Student: The target is a DUF4440 domain-containing protein, with this sequence: MNNDSTVIKELEAQRYLAMRQGDLPAFERLSHPQLTYVHSNGVQDSLSSYLSKCRDGLYVYHRIDHLIHQVRCSGDTALVFGEMSADITSHGVAKTIHNRTLTVWVKAGLQWQFFAYHPTPMAKPSAL

The starting binder is: QPIPETDEEPIQQLIPFYRRRAERMKAAGKTNLAPEEQRIVALLARAEKGDRSPALIAELKNLTAGP

Co-folded model of the target and the binder:
Amino acid sequence: MNNDSTVIKELEAQRYLAMRQGDLPAFERLSHPQLTYVHSNGVQDSLSSYLSKCRDGLYVYHRIDHLIHQVRCSGDTALVFGEMSADITSHGVAKTIHNRTLTVWVKAGLQWQFFAYHPTPMAKPSAL
Amino acid sequence: QPIPETDEEPIQQLIPFYRRRAERMKAAGKTNLAPEEQRIVALLARAEKGDRSPALIAELKNLTAGP
């Protein structure tokens, strides 16, 4: 249990790093093929449509800070409750975003894979 | 109460972005925008005709929120 929580924290950090660097191959390697990615405005992407939008420059992350509040592991499922703050360009528009986050990781064989992301925009900026 | 941002700023950024995106898609032989992008383009067409209604600006801000 503690080993899984440590692995999940590392993977969560690697996911945010891949997003900030625009390292789409790294993001894809971390991800389950059936990823569901929900954006803060409610738009939903698959892995392929999220990657396509990033390749086209629709989502660019200039800064990401994140905080993990809790990792809850149950069998082959891990839930990461946290926050993130980012400076982004979305569809050519520069913004700063702040979200309470839920990230789901699932274990397939020996590998944990990023399976779902669901943010809730914060009414007030986090301390991040 | 929220302090409003510049109402014109999203339109000023989005128009050149979507003009360039249309050019790049045509050059790549691509024809389809995502559904939220189709809505953005429709709103920008109204904005180019002078529409600056608060509802239009709010919708553009929401459509470009995320990721």

All structures and binding outcomes here are computational estimates, and none has been measured.

What does F17H do?

Tutor: It is predicted to destabilize the complex severely, so we keep the parent sequence. Phe17, in the binder's first helix, lies against target His91 and Gly92. With histidine there is no reliable bound model to inspect, but its smaller, more polar ring probably covers that surface poorly.

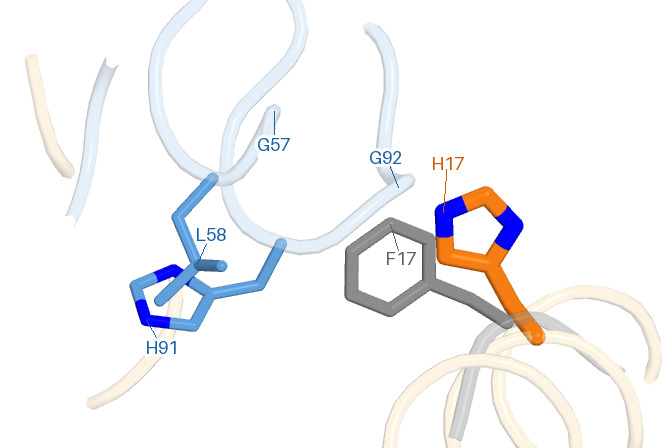
F17H overlaid on the parent's pose, with the old side chain gray, the new one orange, and target Gly57, Leu58, His91 and Gly92 blue. In every panel, a dashed line is a polar contact in that particular model; the discussion ignores those that don't recur across predictions.

Student: What about N62R+P67V?

Tutor: Predicted binding is essentially unchanged, and the parent stays. In the third helix, Arg62 keeps the backbone hydrogen bond to target Asn41 and adds a bond to that residue's backbone. At the binder's tail, Val67 rests on target Tyr59, Tyr61 and Ile88 as proline does, and its backbone bonds to target Tyr37, His39 and Tyr61. The extra bonds bring no net gain.

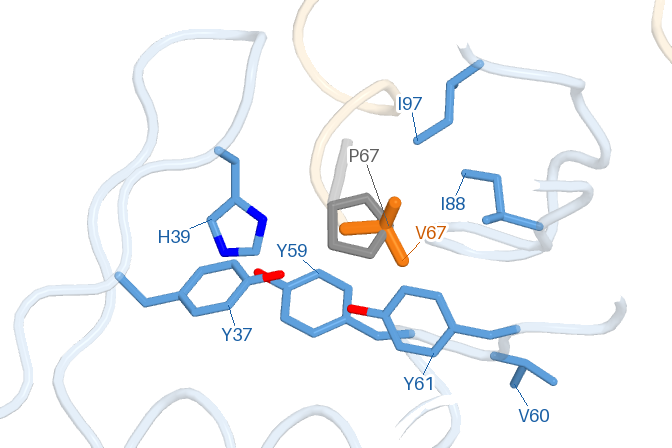
P67V beside target Tyr37, His39, Tyr59, Tyr61 and Ile88.

Student: How does R21K fare?

Tutor: It is predicted to impair binding and is dropped. Arg21, in the first helix, forms a salt bridge with target Asp56 and leans on Leu58. The lysine design has no dependable pose. Since the charge is preserved, arginine's reach and broad, flat tip may be what matter.

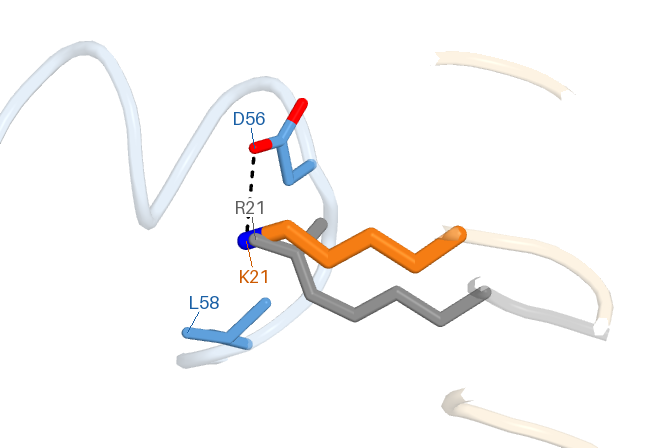
R21K with target Asp56 and Leu58.

Student: And T64I?

Tutor: This is predicted to stabilize the complex greatly, and it becomes the parent sequence. Thr64, in the third helix, touches target His91 and hydrogen-bonds to Ser90 and Lys95. Isoleucine gives up Lys95, keeps the other contacts and reaches target Val93. A larger nonpolar side chain apparently suits this patch better than a hydroxyl. Meanwhile, binder Tyr18 trades packing on target His91 for a hydrogen bond to it, and binder Gln13 loses its bond to the backbone of target Ala94.

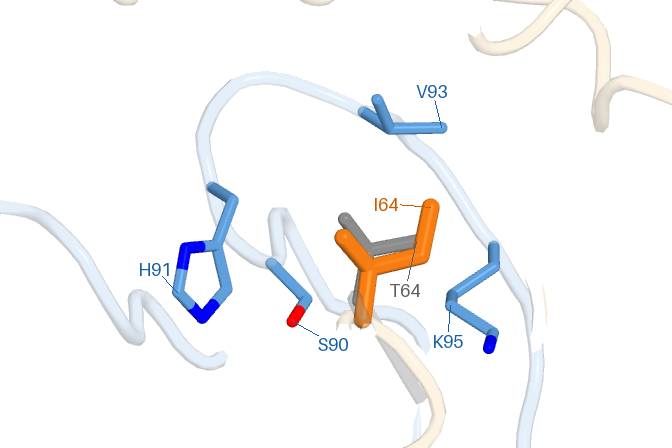
T64I among target Ser90, His91, Val93 and Lys95.

Student: What happens with I3P+Q13I?

Tutor: The pair is predicted to improve binding and is carried forward. Ile3, in the opening loop, only grazes target Ala94, and Pro3 has no consistent contact in this model. In the first helix, Gln13 sits on target Val93, while Ile13 covers Gly92 too. Binder Ile40 slips off target His91. Nonpolar contact at position 13 could explain the gain, but the two changes cannot be separated.

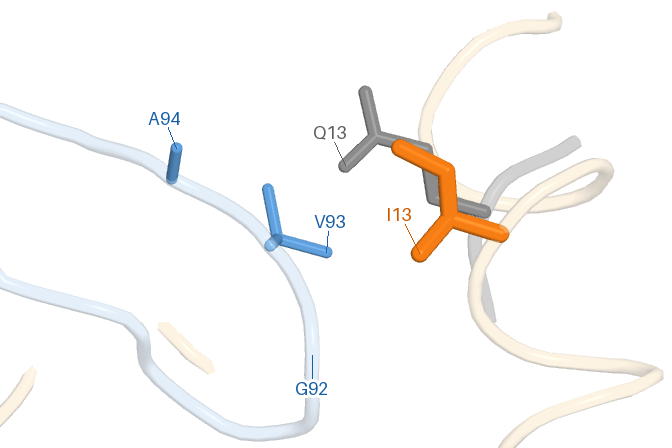
Q13I next to target Gly92, Val93 and Ala94.

Student: Where does P10M lead?

Tutor: It is predicted to stabilize the complex, so it joins the parent sequence. Pro10, in the first helix, has no lasting target contact, and methionine only brushes target Val93. However, binder Pro4 now settles on that valine, and binder Ile40 returns to target His91. The benefit may be indirect, perhaps through how the start of the helix sits.

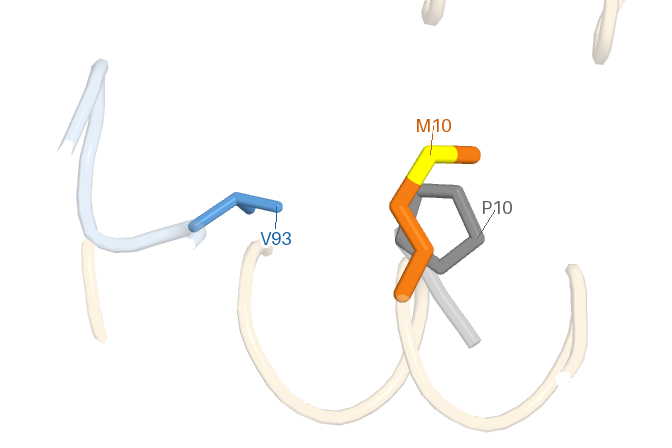
P10M near target Val93.

Student: What is the effect of E37T?

Tutor: Binding is predicted to suffer, and we leave it out. Glu37, in the second helix, lies against target Leu58, which threonine fails to reach. Binder Arg21 also loses its packing on target Asp56, and binder Lys30 its salt bridge to that residue, despite new contacts elsewhere. Glutamate's length may help hold this region together.

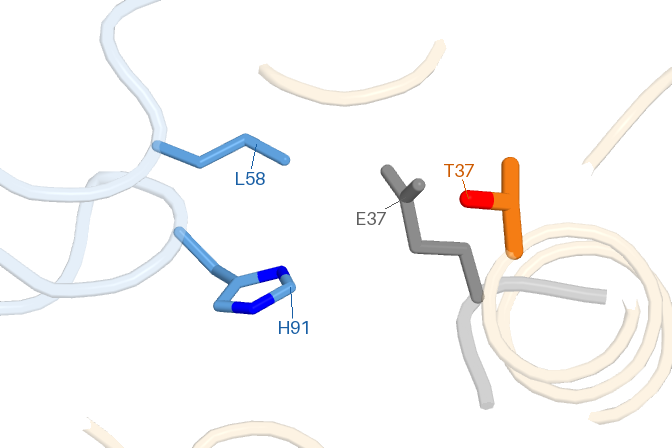
E37T with target Leu58 and His91.

Student: How about P2K?

Tutor: The predicted effect is neutral, so the parent stands. Either residue in this binder loop merely skims target Ala94. Binder Gln1 gains a hydrogen bond to target Thr89 without evident benefit, suggesting that this tip contributes little.

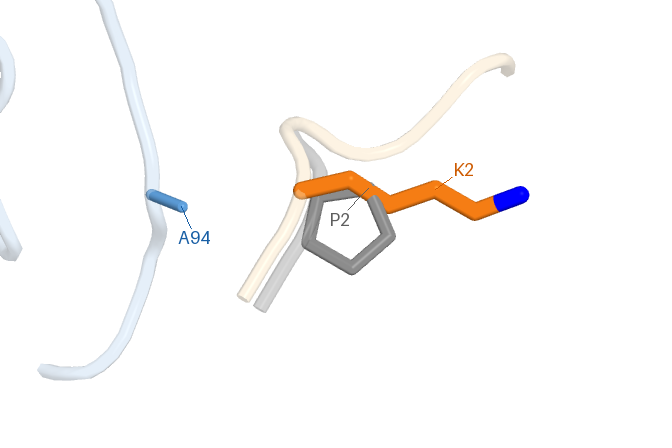
P2K near target Ala94.

Student: What does F17S do?

Tutor: It is predicted to impair binding sharply and is not kept. Serine hydrogen-bonds to the backbone of target His91, but the ring's packing on His91 and Gly92 is gone. Binder Glu37 and Ile40 also come away from target Leu58 and His91, respectively. A small polar group seems a poor substitute for a broad ring.

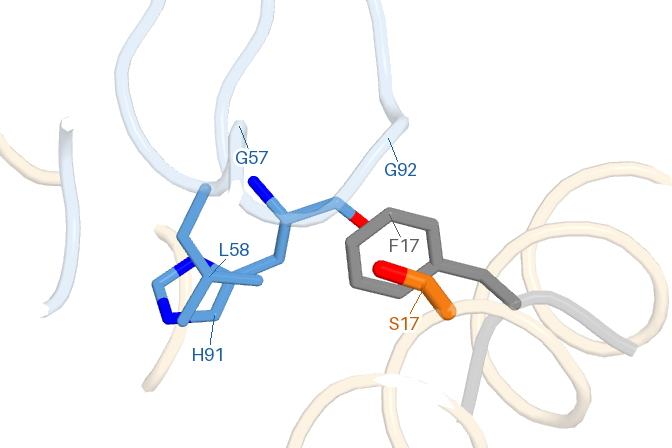
F17S facing target Gly57, Leu58, His91 and Gly92.

Student: And Y18Q+L63T?

Tutor: Together they are predicted to destabilize the complex, so neither is adopted. In the parent, Tyr18 of the first helix both packs against and hydrogen-bonds to target His91, whereas Gln18 makes no persistent contact. Thr63 keeps leucine's backbone bond to target Asn41. Losing tyrosine is the more visible explanation, though L63T could also disturb the binder's third helix.

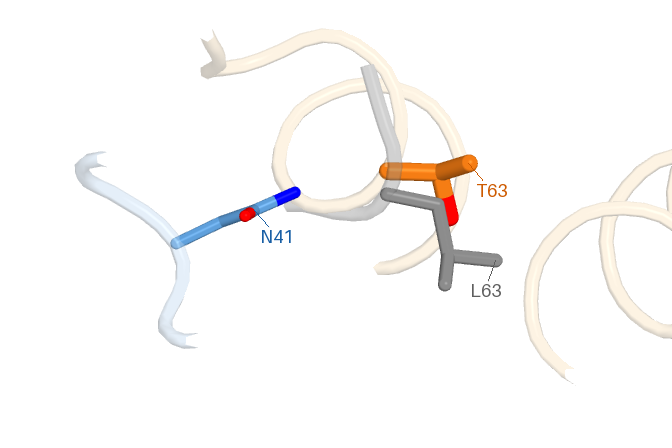
L63T beside target Asn41.

Student: What comes of L14F+A65M?

Tutor: They are predicted to impair binding drastically, and the parent is retained. Leu14, in the first helix, nestles against target His91 and Val93, while Ala65 in the tail bonds through its backbone to target Asn41. Both replacements are bulkier, so crowding is plausible, but without a trustworthy pose neither can be singled out.

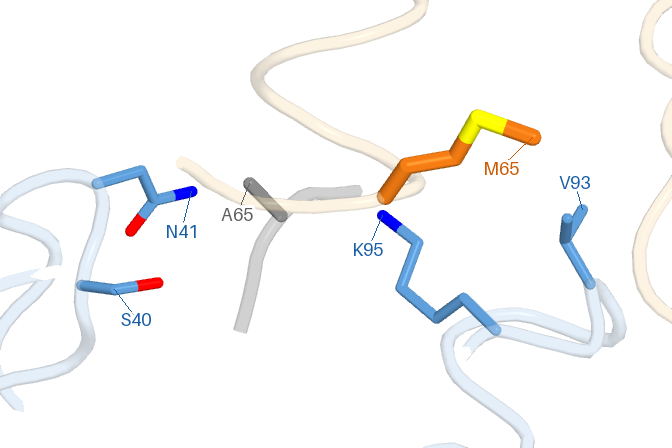
A65M overlaid on the parent's pose, with target Ser40, Asn41, Val93 and Lys95.

Student: What about A34L+E36R?

Tutor: This design is predicted to destabilize the complex and is set aside. Leu34, in a binder loop, makes fuller contact with target Lys53 than alanine does. In the second helix, Arg36 still rests on target Val43 and removes glutamate's like-charge approach to target Asp45, but it forfeits the salt bridge to Lys53. That loss may outweigh the relief, although the leucine could share responsibility.

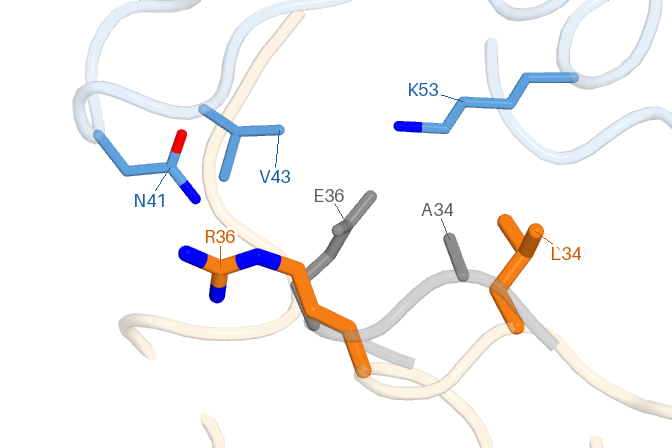
A34L+E36R with target Asn41, Val43 and Lys53.

Student: How does F17L turn out?

Tutor: It is predicted to destabilize the complex heavily, so phenylalanine stays. Leucine still touches target His91 but misses Gly92, and binder Leu14 loses target Val93. Hydrophobicity alone appears insufficient. Glycine has no side chain, so a flat ring can lie close to its backbone in a way branched leucine may not.

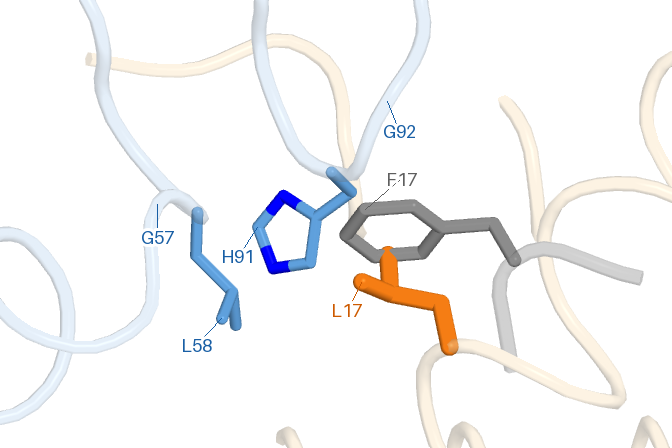
F17L against target Gly57, Leu58, His91 and Gly92.

Student: And F17Y?

Tutor: Predicted binding holds about level, and the parent is unchanged. Tyrosine preserves the contacts with target His91 and Gly92 and reaches Leu58, while binder Glu37 loses that leucine. Alongside the histidine, serine and leucine designs, this suggests a need for a six-membered aromatic ring.

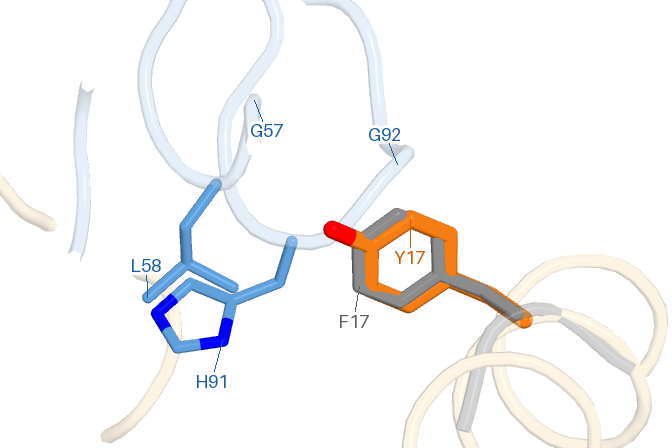
F17Y with target Gly57, Leu58, His91 and Gly92.

Student: What does E37D do?

Tutor: It is predicted to impair binding, so glutamate remains. Aspartate keeps the charge but loses target Leu58 and only grazes His91. As with threonine, binder Arg21 stops packing on target Asp56. Both replacements are shorter than glutamate, which points to reach as the requirement.

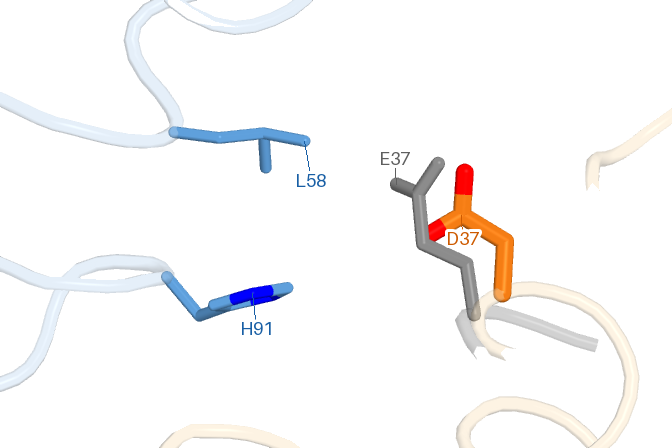
E37D near target Leu58 and His91.

Student: And P67L?

Tutor: It leaves the predicted stability much the same and is not taken up. Like proline, leucine sits on target Tyr59, Tyr61 and Ile88, and it adds backbone bonds to target Tyr37 and His39. As the valine design also suggests, this patch seems to accept several nonpolar shapes.

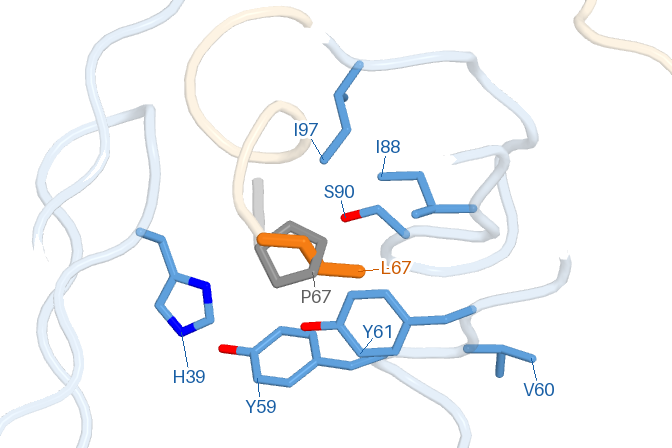
P67L among target His39, Tyr59, Tyr61 and Ile88.

Student: Which design is best overall?

Tutor: The one carrying I3P+P10M+Q13I+T64I, which is predicted to bind far better than the starting binder. Its sequence is: QPPPETDEEMIQILIPFYRRRAERMKAAGKTNLAPEEQRIVALLARAEKGDRSPALIAELKNLIAGP

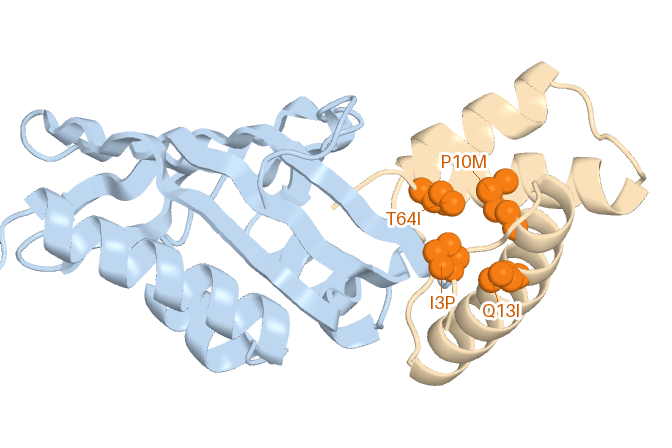
The final complex, with the target pale blue, the binder pale orange and the changed side chains as orange spheres.

Student: What does this target want from a binder?

Tutor: The predictions favor close, largely nonpolar coverage of target His91, Gly92 and Val93. On the binder, that means phenylalanine or tyrosine at 17 and isoleucine at 64, supported by Ile13, Leu14, Tyr18 and Ile40. Met10 seems to help indirectly.

Around this patch, they favor binder Arg21 for target Asp56, the long binder Glu37 for target Leu58, and probably binder Glu36 for target Lys53. Binder residues 62, 63, 65 and 66 use their backbones to hold target Asn41 and Ser40, while position 67 accepts different nonpolar side chains against target Tyr59, Tyr61 and Ile88.

The models argue against histidine, serine or leucine at binder position 17, lysine at 21, shorter side chains at 37, and enlarging 14 and 65 together. Preserving charge or adding hydrogen bonds is not enough to secure predicted binding when shape and reach are lost.